The target was an Rrf2 family transcriptional regulator from Spirochaetota.

Target sequence: MFQVPTKTQYAIRALVHLVHAKSASVASIAEAEHIPSKYLEAILGKLKNAGLLISERGRNGGYRLAKDPTLIPMSEVVQATEGEIRLVECVDNAAVCILGEGCLPRHFWLGLKSAVDLYLESVTLAEIAGPETSST

Starting sequence of the 71-residue minibinder: GPISIEDVLDAITNDDEREDLEALYESVIEEGLYSDEAKERVFLPVIEEFSDEEARELGLEFADELFERLQ

All structures and effects on binding described here came from a prediction model, not from laboratory measurement.

The first variant carried p.Ala38Phe, in the binder's third helix, where the alanine made no steady contact with the target. With this edit, the binder was predicted to bind more tightly. Phe38 reached the target's Pro36, while the binder's Val42 lost touch with that proline. Aromatic rings sit well against proline, and the larger nonpolar surface probably explained the gain. This variant became the parent sequence.

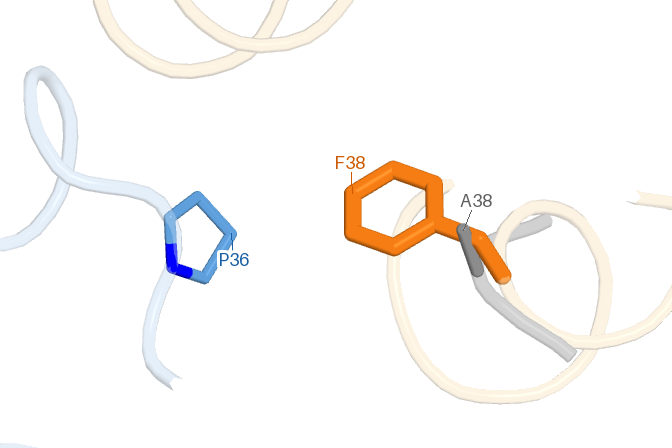
Close-up of p.Ala38Phe and target Pro36, with the old side chain in gray, the new one in orange and target residues in blue. Dashes in these pictures mark polar contacts in a single prediction; a bond that most other predictions lack is treated as absent in the text.

A turn along the same helix, p.Val42Ile enlarged a side chain that rested against the target's Tyr10. The binder's predicted grip was thereby loosened. Ile42 still met Tyr10, but the binder's Ser27 lost a hydrogen bond to the backbone of target Tyr39. The extra bulk may have shifted how the binder sat. The parent sequence was kept.

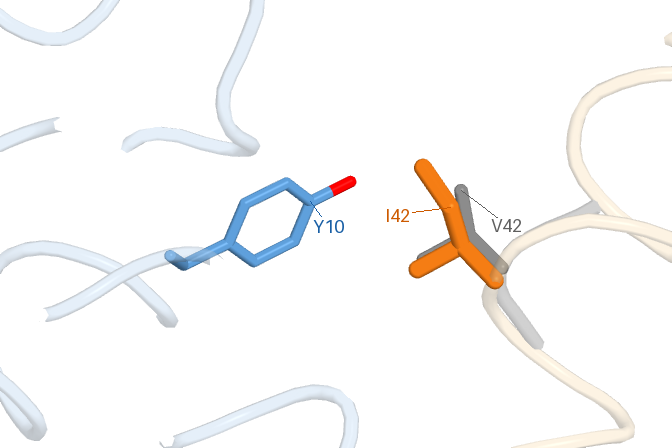
Close-up of p.Val42Ile with target Tyr10.

Next came p.Asp16Glu and p.Ser51Asn. Asp16, in the second helix, formed a salt bridge with the target's Lys46, whereas Ser51, in a loop, had no steady partner. Introducing the pair decreased the computed affinity, and neither was retained. Glu16 preserved the bridge and Asn51 grazed target Arg86, but the binder's Glu19 lost its own bridge to Lys46. The longer acid may have competed for that lysine, although the edits were not tested separately.

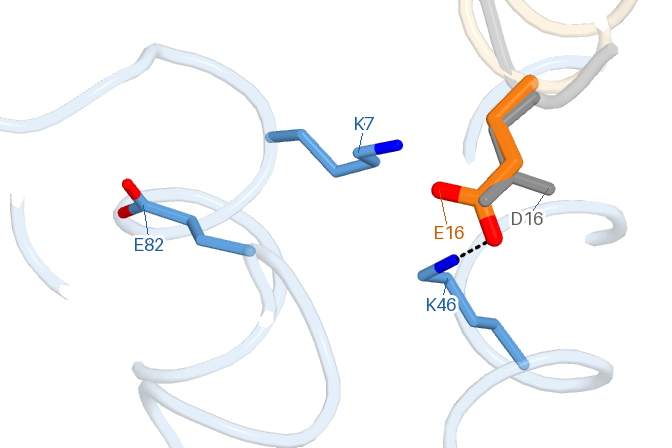
Close-up of p.Asp16Glu with target Lys7, Lys46 and Glu82.

Another variant combined p.Asp20Phe, p.Glu22Arg and p.Val28Ile, all in the second helix. Asp20 lay against the target's Lys7 and Tyr39 and formed a salt bridge with the lysine; the other two had no steady target contacts. The binder bearing these edits engaged the target more tightly in the model than the parent sequence did. Phe20 gave up the bridge but stayed against Lys7 and Tyr39 and extended to target Ala42, Ile43 and Lys46. Those residues, including the hydrocarbon stems of the lysines, offered a plausible bed for a ring. Elsewhere, the binder's Glu30 lost a salt bridge to target Lys38, and its Val46 left Tyr39. Arg22 and Ile28 stayed clear of the target, making Phe20 the likeliest contributor, though it was not isolated. All three edits entered the parent sequence.

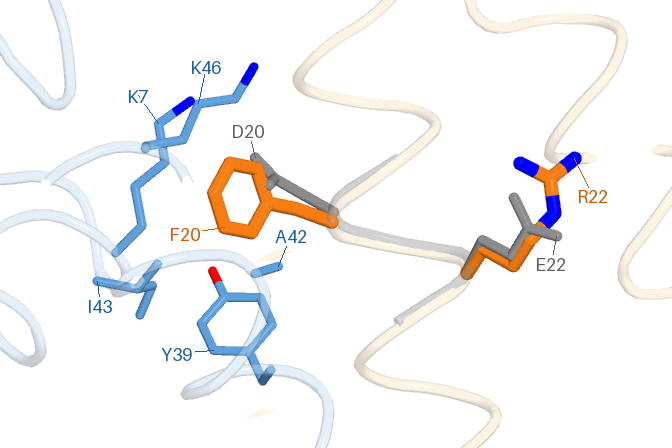
Close-up of p.Asp20Phe and p.Glu22Arg with target Lys7, Tyr39, Ala42, Ile43 and Lys46.

The edits p.Ala23Gly and p.Val46Ile were then made together. Ala23, in the second helix, touched the target's Lys38, and Val46, in the third, touched its Thr6. This pair was expected to weaken the complex greatly and was dropped. The model could not place the binder reliably, so there were no new contacts to interpret. Either a more flexible helix at position 23 or crowding at position 46 could have been responsible.

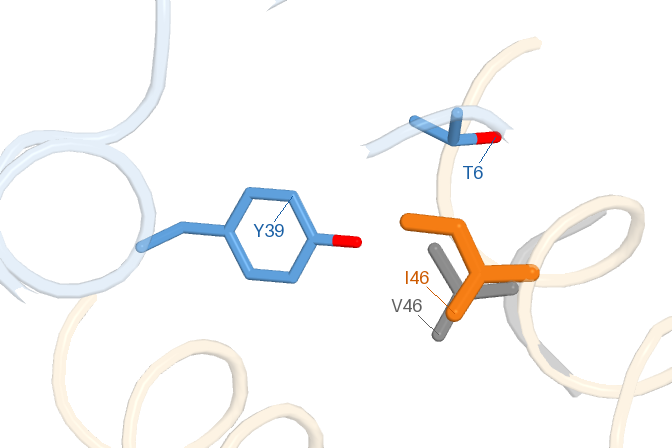
Close-up of p.Val46Ile with target Thr6 and Tyr39, the variant overlaid on the earlier design's pose.

A single edit, p.Val46Ala, shortened that same valine beside target Thr6. Its effect on predicted binding was to weaken it sharply. Ala46 only brushed Thr6, and the binder's Glu19 lost its salt bridge to target Lys46. Alanine suits a helix well, so the likelier problem was the loss of the methyl groups that filled the space beside the threonine. Valine stayed.

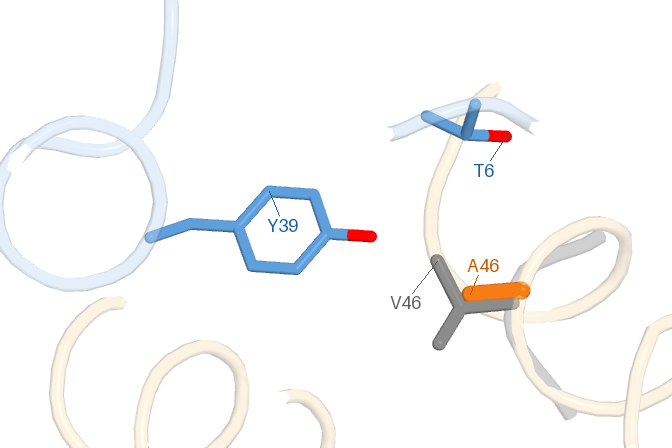
Close-up of p.Val46Ala with target Thr6 and Tyr39.

Back in the second helix, p.Ser27Gly removed a side chain that nestled against the target's Pro36 and Lys38 and hydrogen-bonded to the backbone of Ser37 and Lys38. With this edit, the binder appeared in the prediction to bind far less tightly, and it was set aside. No dependable binding arrangement emerged. Backbone amides at the start of a helix need hydrogen-bond partners, and the serine hydroxyl probably served that role for the target helix beginning at Ser37. Glycine could not, and may also have destabilized the binder's own helix.

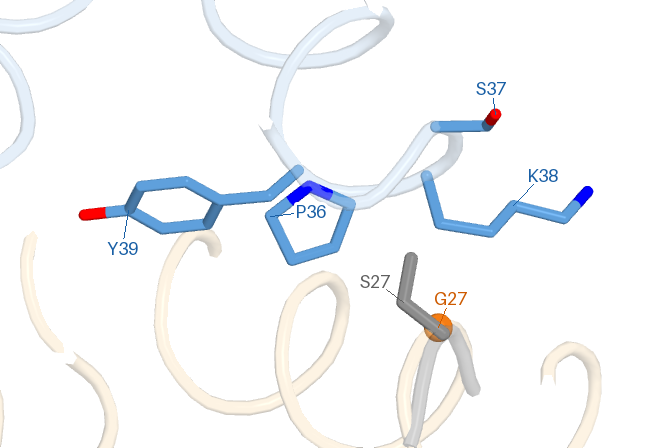
Close-up of p.Ser27Gly with target Pro36, Ser37, Lys38 and Tyr39.

The binder was next altered by p.Ala23Gly alone, removing the methyl group that touched target Lys38. Its modelled grip was greatly loosened, and the parent sequence stood. The binder's position was again uncertain. This edit was therefore enough to account for the earlier result with p.Val46Ile, leaving the isoleucine's own effect unknown. The alanine probably both filled a small gap and helped keep the helix ordered.

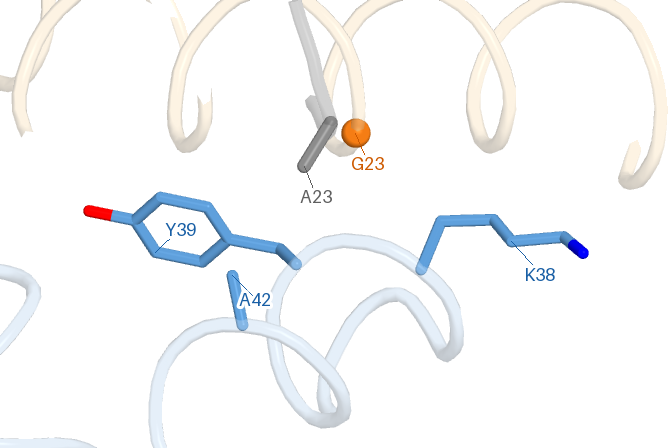
Close-up of p.Ala23Gly with target Lys38, Tyr39 and Ala42.

The following variant carried p.Glu19Trp, p.Ala23Tyr and p.Val42Lys. Glu19 formed a salt bridge with the target's Lys46, Ala23 touched its Lys38, and Val42 by now only skimmed its Tyr10. Introducing these edits greatly decreased the predicted affinity, and they were discarded. The model found no convincing complex. Tryptophan removed a complementary charge, tyrosine may have been too large for the alanine's space, and lysine put a charge in a nonpolar position, but their effects could not be separated.

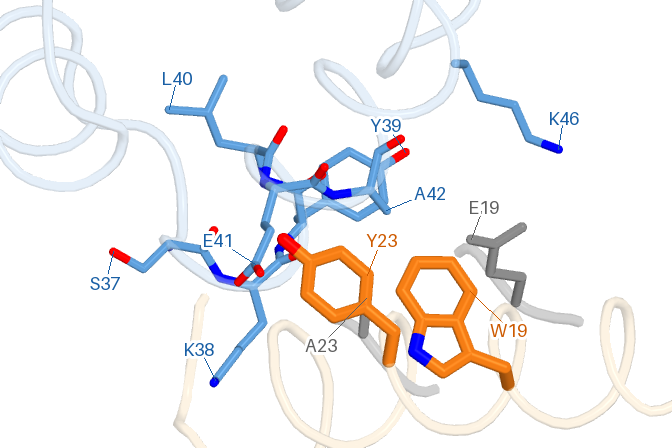
Close-up of p.Ala23Tyr and p.Glu19Trp with target residues including Lys38, Tyr39, Ala42 and Lys46, the variant overlaid on the earlier design's pose.

Then p.Phe20Asp and p.Phe38Ala restored two starting residues. Phe20 had covered the target's Lys7, Tyr39, Ala42, Ile43 and Lys46, and Phe38 had rested on its Pro36. The binder bearing both reversions was computed to engage the target much less tightly than the parent sequence, so the rings were kept. Asp20 touched Lys7 and Tyr39 and formed salt bridges with both lysines, while Ala38 made no steady contact. Elsewhere in the binder, Glu31 gained a hydrogen bond to target Ser37 and Val46 regained Tyr39, but Glu19 lost its bridge and Glu26 slipped off target Lys38. The new polar contacts apparently could not replace the surface buried by the two rings together.

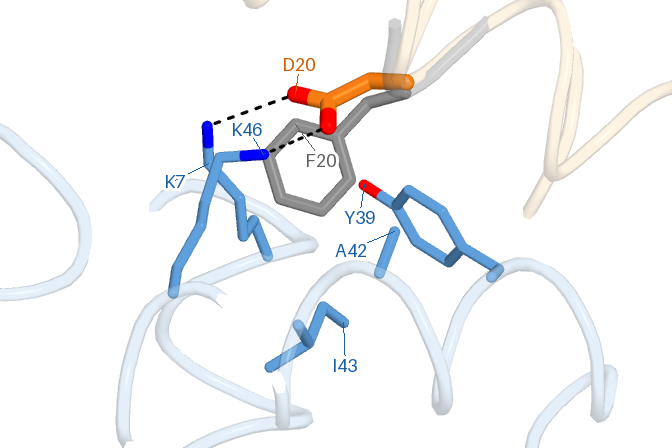
Close-up of p.Phe20Asp with target Lys7, Tyr39, Ala42, Ile43 and Lys46.

Three acids were neutralized by p.Glu19Gln, p.Glu26Ala and p.Glu49Gln. Glu19 paired with the target's Lys46, and Glu26 lay along its Lys38. Glu49, in the third helix, met target Pro5 and Thr6 and hydrogen-bonded to both the backbone and side chain of the threonine. The combination was expected to weaken the complex severely and was not adopted. Gln19 merely grazed target Ala42, Ala26 scarcely reached Lys38, and Gln49 kept Pro5 but lost the hydrogen bonds. Removing negative charge opposite a lysine-rich surface probably hurt, though no single edit could be blamed.

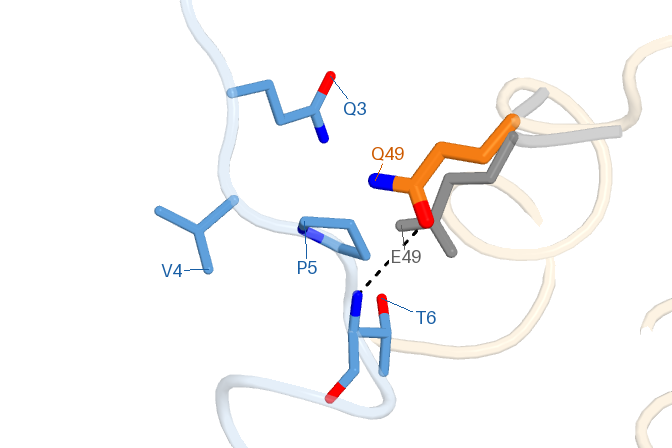
Close-up of p.Glu49Gln with target Gln3, Val4, Pro5 and Thr6.

The edits p.Glu19Asp, p.Phe20Trp and p.Ser27Ile changed the acid paired with target Lys46, the ring beside target Tyr39, and the serine bonded to the backbone of target Ser37 and Lys38. What they did to predicted binding was weaken it drastically, and none was carried forward. The model gave no trustworthy placement. Aspartate may have been too short and tryptophan too large, while isoleucine, like glycine before it, lacked the serine's hydroxyl. Any of these could have contributed.

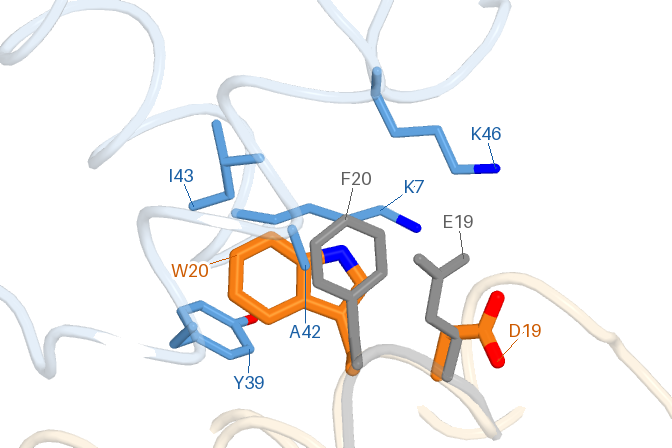
Close-up of p.Phe20Trp and p.Glu19Asp with target Lys7, Tyr39, Ala42, Ile43 and Lys46, the variant overlaid on the earlier design's pose.

Also in the second helix, p.Asp16Ile, p.Glu19Arg and p.Leu24Arg replaced both acids that bridged to the target's Lys46 and a leucine lying against its Pro36 and Tyr39. With these edits, the binder was predicted to bind far less tightly, and the parent sequence was unchanged. Its docking could not be resolved. Plausibly, Lys46 faced a like charge in place of its acidic partners, while Arg24 brought a charged group into a hydrophobic contact.

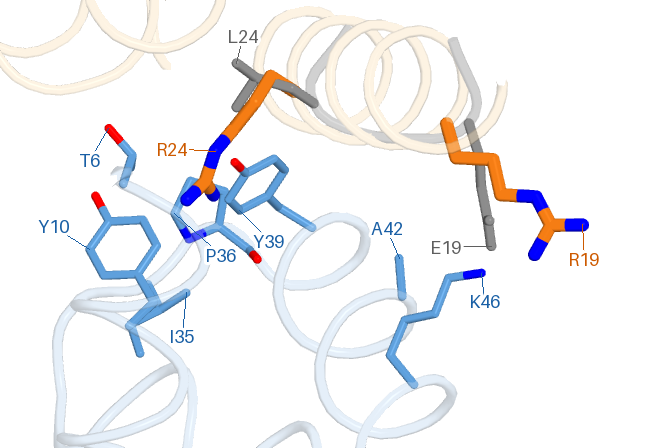
Close-up of p.Leu24Arg and p.Glu19Arg with target residues including Pro36, Tyr39 and Lys46, the variant overlaid on the earlier design's pose.

The binder was then altered only by p.Glu49Asn, at the glutamate that touched target Pro5 and hydrogen-bonded to Thr6. Its predicted grip was loosened a great deal, so the edit was dropped. Asn49 kept Pro5 and made a hydrogen bond through its backbone to target Arg86, but the bonds to Thr6 disappeared, as did the contact between binder Glu26 and target Lys38. Since the longer glutamine had also lost those bonds, the carboxylate itself probably mattered, beyond reach alone.

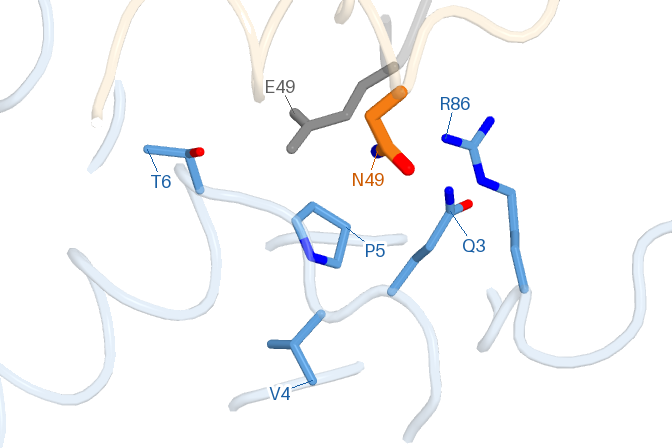
Close-up of p.Glu49Asn with target Gln3, Val4, Pro5, Thr6 and Arg86.

A further variant combined p.Glu26Gln, p.Glu31Ser and p.Glu49Lys. Glu26 lay against the target's Lys38, Glu31 touched its Ser37 and hydrogen-bonded to that residue's backbone, and Glu49 held its Thr6. Introducing the three sharply decreased the computed affinity, and they were not kept. No credible bound structure was obtained. Lysine could not accept the hydrogen bonds that Glu49 had, consistent with the other edits there, but the loss of the other two acids may also have counted.

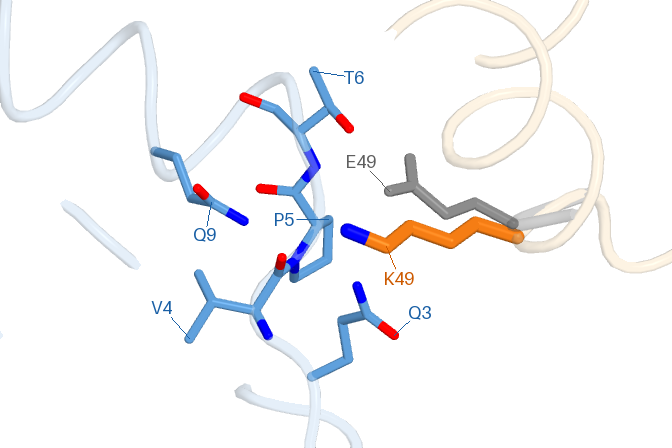
Close-up of p.Glu49Lys with target Gln3, Val4, Pro5, Thr6 and Gln9, the variant overlaid on the earlier design's pose.

With p.Val46Ser, the valine against target Thr6 gave way to a small polar residue. The binder bearing it was predicted to engage the target far less tightly than the parent sequence, which was retained. The model settled on no clear arrangement. Together with the alanine result, this suggested that the position needed nonpolar bulk, for which a hydroxyl was no substitute even beside a threonine.

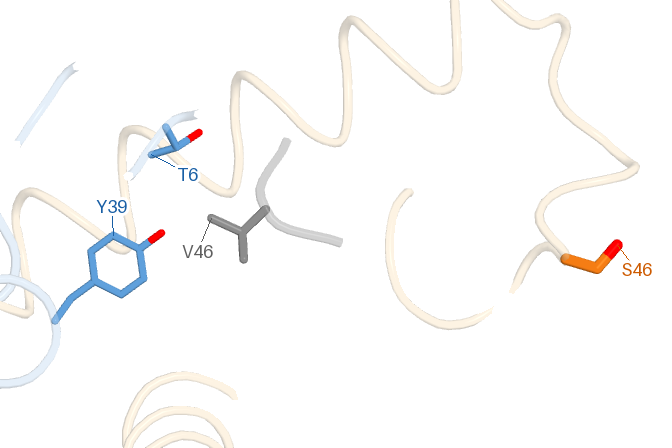
Close-up of p.Val46Ser with target Thr6 and Tyr39, the variant overlaid on the earlier design's pose.

The edits p.Leu24Met and p.Asp52Gly changed the leucine against the target's Pro36 and Tyr39 and a loop aspartate with no steady target contact. This pair was expected to strengthen the complex, and both edits were carried forward. Met24 kept the same partners, Gly52 stayed clear of the target, and the binder's Ser27 no longer pressed against target Lys38. These contacts did not explain the gain. Flexible methionine may have fitted the two rings better, or glycine may have eased the loop.

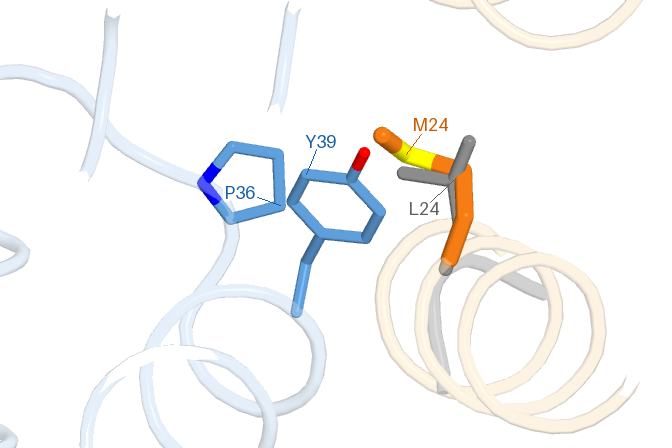
Close-up of p.Leu24Met with target Pro36 and Tyr39.

That variant was the best overall, with a confidently modelled interface and far better predicted binding than the start. It carried p.Asp20Phe, p.Glu22Arg, p.Leu24Met, p.Val28Ile, p.Ala38Phe and p.Asp52Gly.

Final sequence: GPISIEDVLDAITNDDEREFLRAMYESIIEEGLYSDEFKERVFLPVIEEFSGEEARELGLEFADELFERLQ

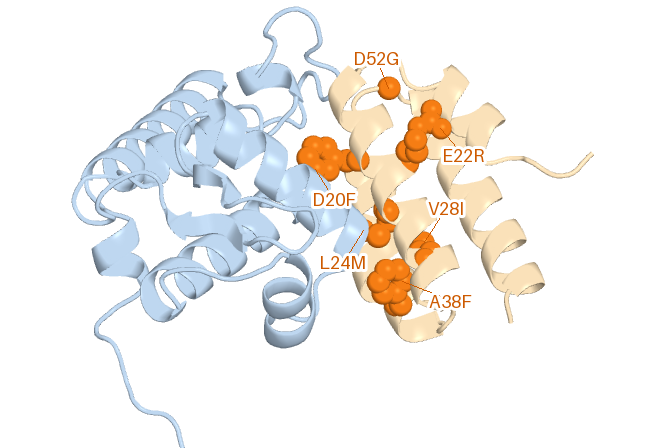
The whole final complex, with the target in pale blue, the binder in pale orange and the side chains that differ from the start as orange spheres.

For this target, the predictions favored nonpolar cover on two patches. Phenylalanine at binder position 20 lay across the target's Lys7, Tyr39, Ala42, Ile43 and Lys46, while Phe38, Met24 and Leu33 of the binder gathered around target Pro36, with Met24 also reaching Tyr39. Close fits called for modest side chains: alanine at binder position 23 against target Lys38, valine at 46 against target Thr6, and valine rather than isoleucine at 42.

The favored polar groups sat where two target helices began, with binder Ser27 and Glu31 bonding to the backbone around target Ser37, and binder Glu49 to target Thr6. Binder Asp16 and Glu19 paired with target Lys46, and Glu26 lay along target Lys38, although these acids were only ever changed in combinations. The predictions argued against glycine at binder positions 23 or 27, a smaller residue at 46, losing the carboxylate at 49, and sets of edits that stripped acids from the binding face or added positive charge to it.